# Notebook: a minibinder on an ArsR-family regulator

The surface this binder covers is mostly greasy: helical stretches rich in leucine and alanine, bordered by loops that offer polar groups and exposed backbone. It belongs to a bacterial ArsR family transcriptional regulator, one of a large group of DNA-binding proteins that control genes. The binder is a 66-residue minibinder. Every structure and every binding effect below is computed; none was measured.

Target sequence: MLANHPDRDQIQLANVLAALGNPVRLRILATLADGAEHTCGSILPGMAKSTLTHHWRVLRDAGVIRQIIAGREHHLSLRHEDLEARFPGLLPALLAAAGGEGIASPPAP

Starting binder sequence: PPFAEYRKSARGLFLYLLHEIIEFFRERREEARRDGDELRRTDDEIDEELTNAVNLARRVFLAAAR

At the start, the binder's helix 1 places P2 and F3 against the target's F87–P88 loop. Its helix 2 sets L17, I21, F24 and F25 along the target's L13–A18 stretch. Its helix 3 runs from E49, near the target's G21, N22 and R25, to V60, near A93. This design is the first reference, and each trial is compared with the reference of the moment.

## Around the target's G21, N22 and R25

Trial 1 makes two substitutions in binder helix 3: E to T at position 48 and E to L at position 49. Computed binding goes down sharply, and the reference stays. In the reference, E49 hydrogen-bonds to the target's N22 and forms a salt bridge with R25, while E48 only grazes G21. The model finds no reliable placement for the variant. A likely factor is that leucine has no charge to offer R25.

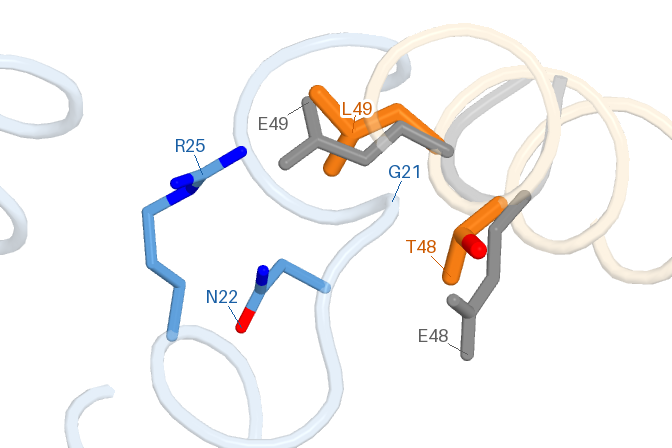
Old side chains are gray, new ones orange and target residues blue: E to L at position 49 and E to T at position 48 near G21, N22 and R25, with the variant laid onto the earlier design's pose. Throughout, dashed lines are the polar contacts of just the one model drawn; the description keeps to bonds found in a majority of the models.

Trial 2 combines L to Y at position 17, E to D at position 49 and A to Q at position 57. The variant is a far poorer predicted binder, so the reference is kept. L17 lies against the target's L13 and L17, and A57 sits lightly by that same target L17. Again the predicted placement is unreliable. Aspartate keeps the negative charge but is shorter than glutamate, and both other side chains grow; the trial cannot say which change matters.

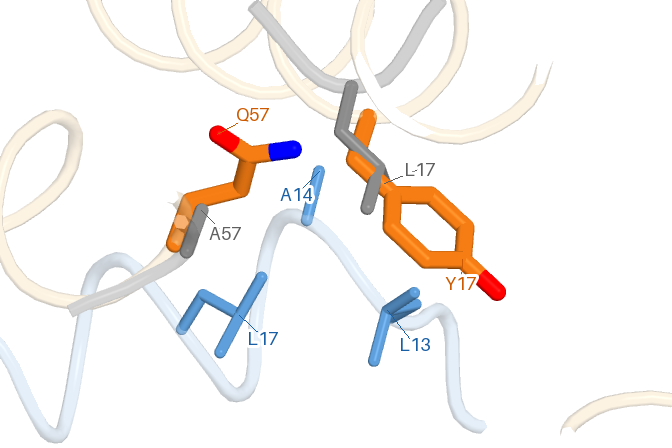
L to Y at position 17 and A to Q at position 57, drawn with the target's L13, A14 and L17.

Trial 3 pairs F to N at position 24 with E to L at position 49. The variant is much less likely to bind, by the model, and the reference remains. F24, on helix 2, rests against the target's A18, and E49 still holds N22 and R25. No trustworthy pose emerges. Both substitutions plausibly cost something, one a greasy ring and the other a charge, but their shares cannot be separated.

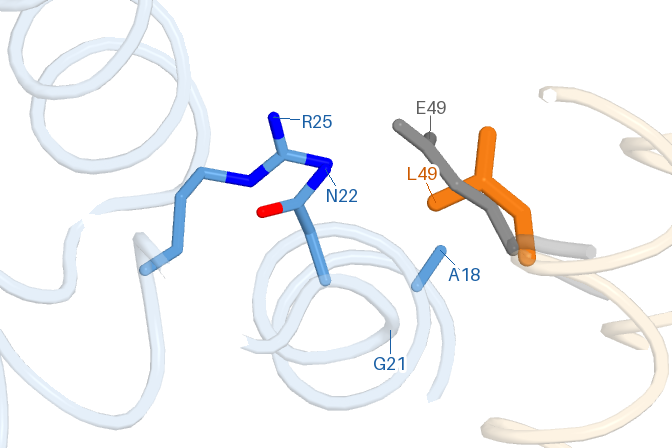
E to L at position 49, near the target's A18, G21, N22 and R25, with the variant laid onto the earlier design's pose.

## Along the target's L13–A18 helix

Trial 4 brings L to R at position 15, F to H at position 24 and L to A at position 56. Predicted affinity is higher, and this variant becomes the reference. The pose shifts. H24 now hydrogen-bonds to the target's Q12 and N15, while A56 keeps only L17 of the three leucines that L56 touched. R15, like L15, has no steady target contact. Y16 and E20 gain L13, and N52 gains A18; E49 gives up its hold near G21 and R25. Histidine's polar ring suits polar Q12 and N15, which may help, though the three substitutions arrive together.

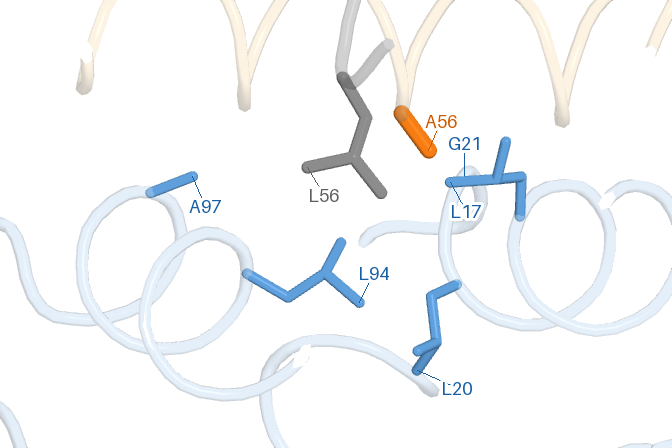
L to A at position 56, with the target's L17, L20, G21, L94 and A97.

Trial 5 changes E to N at position 49 and R to Q at position 66. Predicted binding is stronger, and the variant is carried forward. In the shifted pose, residue 49 merely brushes the target's A18 both before and after, and residue 66 has no steady contact. F25 gains A14. Losing a charge beside nonpolar A18 may be favorable, but contacts this slight don't settle the matter.

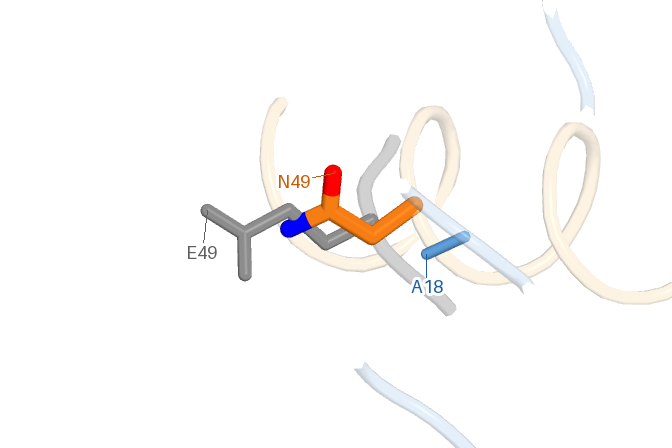
E to N at position 49, beside the target's A18.

## The F87–L90 loop and the G21 backbone

Trial 6 introduces F to Y at position 3, F to Y at position 14 and N to R at position 55. It is a better predicted binder and becomes the reference. Y3 stays against the target's F87 and P88 and adds side-chain hydrogen bonds to the backbone of P88 and L90. R55 gains one to the backbone of G21, where N55 made only slight contact. Residue 14 has no steady target contact in either form. The new polar groups at positions 3 and 55 are a plausible source of the gain, with their shares unresolved.

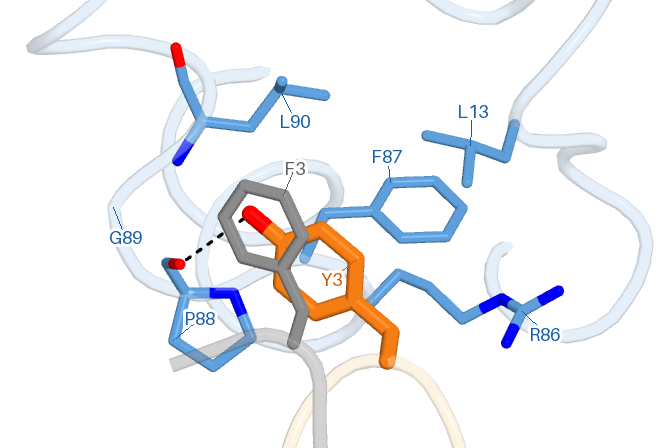
F to Y at position 3, with the target's L13, R86, F87, P88, G89 and L90.

## The R25 and E101 edges

Trial 7 tests N to D at position 52 with R to L at position 59. Predicted affinity barely moves, so the reference stays. D52 keeps N52's contacts with the target's A18, G21 and N22 and adds a salt bridge to R25. L59 gives up R59's salt bridge to E101 but still meets A97. One charge pair appears as another goes, which may roughly balance.

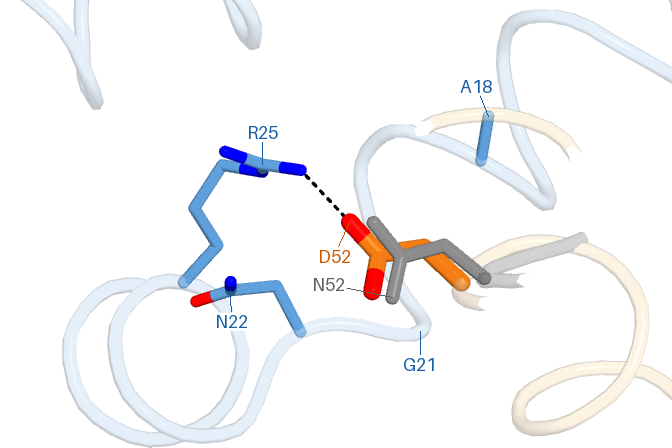
N to D at position 52, with the target's A18, G21, N22 and R25.

Trial 8 repeats N to D at position 52, now alongside L to R at position 62. Computed binding is again about level, and the reference is retained. D52 forms the same salt bridge to the target's R25, and this time R59 is untouched. Position 62 makes no steady target contact either way, while F25 loses A18. That lost contact may offset the new charge pair.

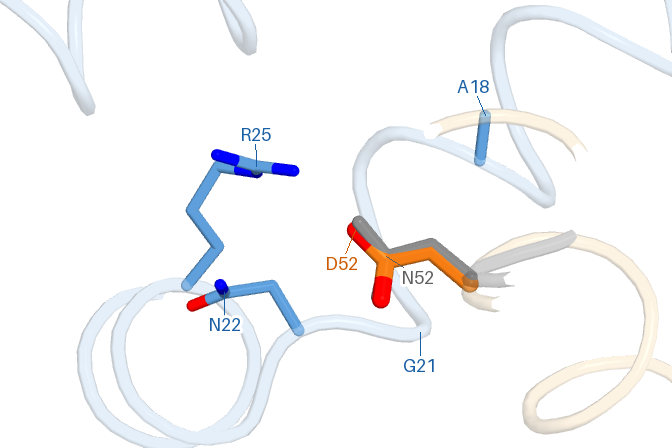
N to D at position 52 in the second pairing, with the target's A18, G21, N22 and R25.

Trial 9 substitutes A to R at position 53, R to L at position 55 and A to V at position 63. Predicted binding is far weaker, and the reference holds. A53 nestles against the target's L17 and A18, R55 hydrogen-bonds to the backbone of G21, and A63 touches A93. The variant has no dependable pose. A long, charged arginine probably fits poorly where a small alanine meets nonpolar residues, though the other two changes may contribute.

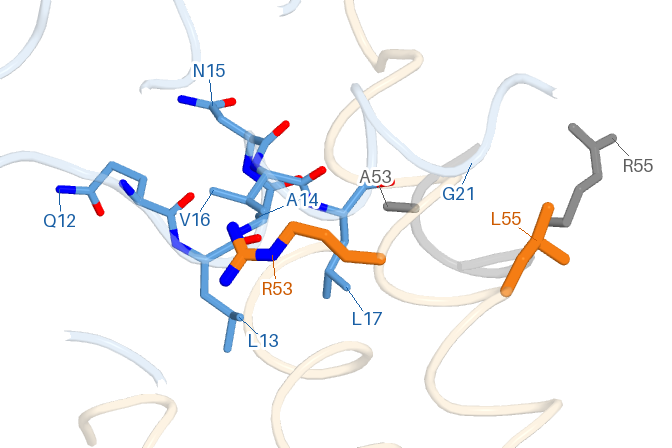
A to R at position 53 and R to L at position 55, near the target's Q12, L13, A14, N15, V16, L17 and G21, with the variant laid onto the earlier design's pose.

Trial 10 sets N to A at position 49, A to L at position 56 and R to E at position 59. Predicted affinity is much lower, and the reference stands. L56 regains the target's L20, G21 and L94, yet A49 only skims A18, and contacts by F25, N52 and A63 disappear. E59 replaces a salt bridge to E101 with a like charge. Repulsion there is a reasonable suspect, since neutral leucine at position 59 was tolerated in trial 7.

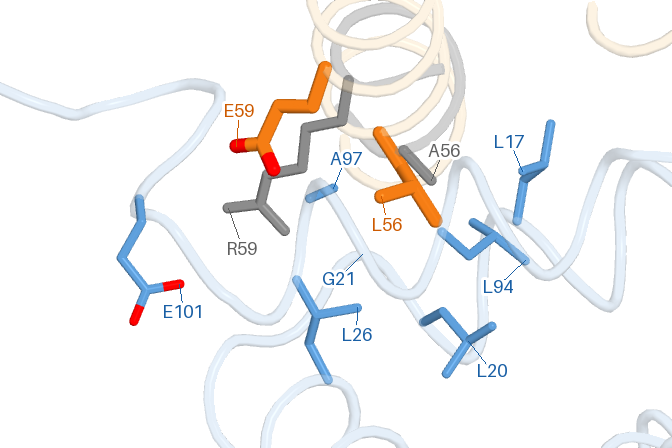
A to L at position 56 and R to E at position 59, with the target's L17, L20, G21, L26, L94, A97 and E101.

Trial 11 joins L to M at position 17 with N to D at position 52 and L to R at position 62. The model sees no real change in binding, so the reference stays. M17 keeps the target's L17 but lets go of L13, and D52 again pairs with R25. Y3 gains L13 while losing its hydrogen bond to the L90 backbone. Methionine, flexible and nonpolar like leucine, seems an acceptable stand-in here.

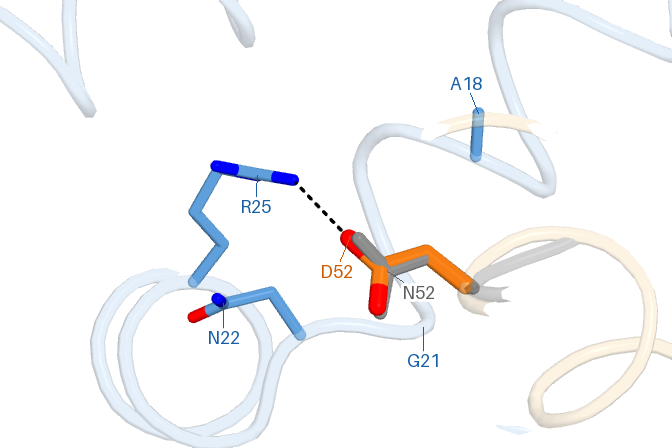
N to D at position 52 in the set with M17, with the target's A18, G21, N22 and R25.

## From the P88 loop to the A93 helix

Trial 12 changes Y to S at position 3, R to M at position 7 and A to K at position 57. The variant is a far poorer predicted binder, and the reference is kept. Y3 and R7 both hydrogen-bond to the target's loop backbone, at P88 and, for Y3, also L90. The variant's pose cannot be trusted. Serine lacks an aromatic ring and methionine lacks a charged, hydrogen-bonding end, so a weaker grip on this loop is plausible; lysine at position 57 may also matter.

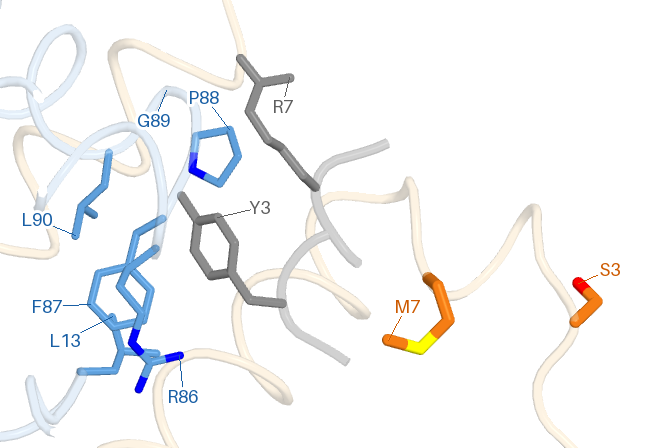
Y to S at position 3 and R to M at position 7, near the target's L13, R86, F87, P88, G89 and L90, with the variant laid onto the earlier design's pose.

Trial 13 makes Y to F at position 16, N to D at position 52 and R to L at position 59. Predicted binding is about as strong as before, and the reference remains. F16 meets the target's L13 just as Y16 does, which suggests that the ring matters more there than the hydroxyl. D52 gains R25, and L59 gives up E101, as in trial 7.

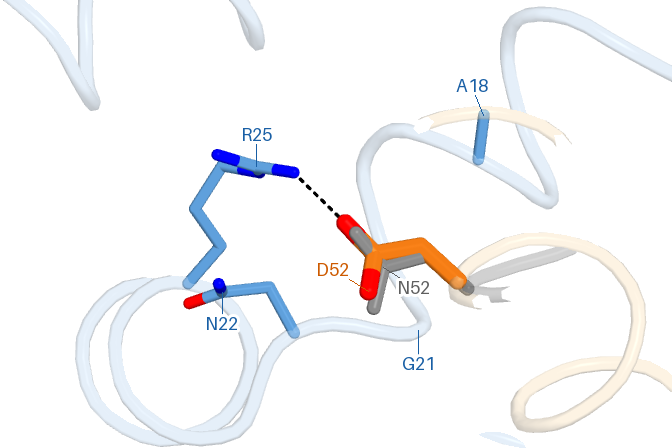
N to D at position 52 in the set with F16, with the target's A18, G21, N22 and R25.

Trial 14 puts E to W at position 20, H to F at position 24 and N to H at position 52. Computed binding falls steeply, and the reference stays. The binder adopts a different pose. W20 reaches the target's L13, F87, P88 and L90, and F24 moves onto L13 and F87, but H52 loses G21 and N22 and only grazes A14. The added aromatic contacts do not explain the drop; the altered pose may.

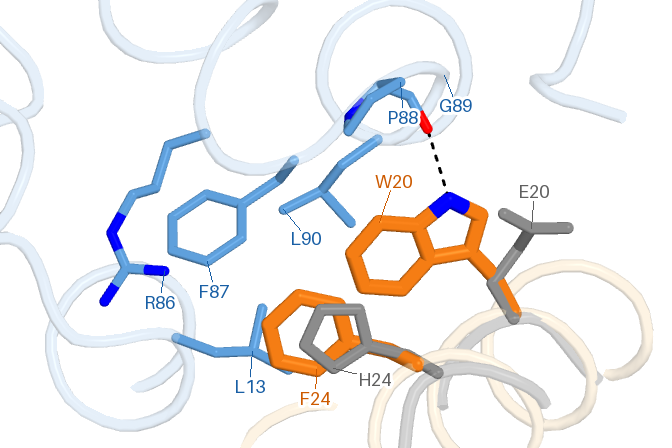
E to W at position 20 and H to F at position 24, with the target's L13, R86, F87, P88, G89 and L90; the old binder is laid onto the new pose.

Trial 15 tries L to I at position 17, A to L at position 53 and A to V at position 63. The variant is much less likely to bind, by the model, and the reference holds. All three positions face nonpolar target residues: L13 and L17, then L17 and A18, then A93. The model offers no credible placement. The new side chains are nonpolar too, so crowding from added bulk at positions 53 and 63 is the likelier problem.

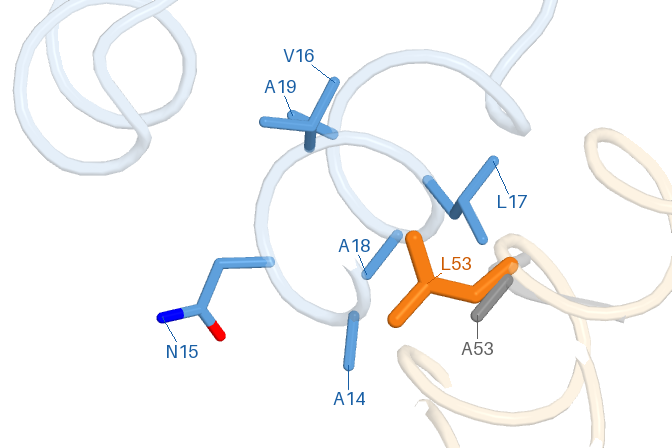
A to L at position 53, near the target's A14, N15, V16, L17, A18 and A19, with the variant laid onto the earlier design's pose.

Trial 16 applies R to E at position 7, E to I at position 20 and V to W at position 60. Predicted affinity drops by a wide margin, so the reference stands. R7 holds the P88 backbone, E20 touches L13, and V60 fits among the target's L90, A93 and L94. No convincing pose results. Tryptophan is much larger than valine and may not fit that spot, but the other two changes cloud the reading.

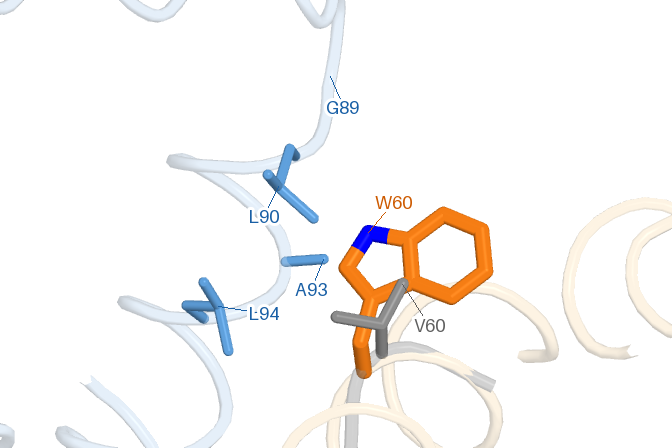
V to W at position 60, near the target's G89, L90, A93 and L94, with the variant laid onto the earlier design's pose.

Trial 17 combines L to F at position 17, H to N at position 24 and R to W at position 59. Predicted binding is weaker, and the reference is unchanged. F17 adds the target's L90, and W59 spreads over G21, P23, L26, A97, E101 and I103. Against that, N24 loses Q12 and its hydrogen bond to N15, F25 loses A18, N52 loses N22, and the salt bridge to E101 is gone. Larger rings bring more contact here, but perhaps not enough to repay those losses.

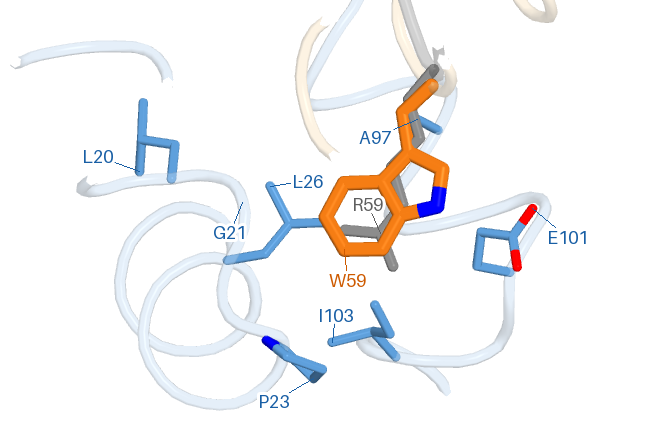
R to W at position 59, with the target's L20, G21, P23, L26, A97, E101 and I103.

The best design overall is the one formed in trial 6. Its predicted binding is far stronger than the starting design's, and its computed interface is confident.

Final binder sequence: PPYAEYRKSARGLYRYLLHEIIEHFRERREEARRDGDELRRTDDEIDENLTNAVRAARRVFLAAAQ

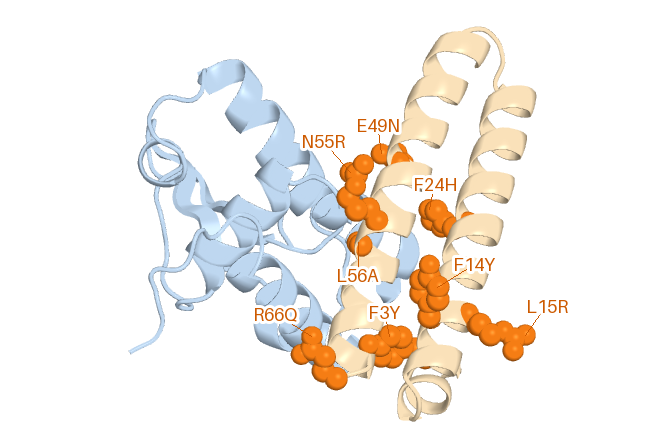
The whole final complex, with the target in pale blue, the binder in pale orange and the side chains that differ from the start as orange spheres.

## What this target wants from a binder

The predictions favor three zones of contact. At the target's F87–L90 loop, they favor an aromatic residue with a hydroxyl at binder position 3 and arginine at position 7, both reaching the loop's backbone. Sets that removed these groups fare badly, though never in isolation.

Along the target's L13–A18 helix, they favor leucine at position 17, with methionine tolerated, an aromatic ring at 16 and histidine at 24, near Q12 and N15. Small alanines at 53, 56 and 63 suit the close-fitting parts of helix 3; every set that enlarges one of them does much worse, always with other changes present.

At the edges, arginine at 55 suits the G21 backbone, and position 52 accepts asparagine or aspartate: the extra salt bridge to R25 never improves the prediction. Position 59 accepts arginine or leucine, while glutamate, facing E101, looks risky. Position 49 depends on the pose: its glutamate pairs with R25 at first, but asparagine serves once the binder has shifted.

What to avoid is bulk at the alanines or at V60, and counting contacts as proof of gain: trials 14 and 17 add large aromatic rings and new contacts, yet the model predicts weaker binding.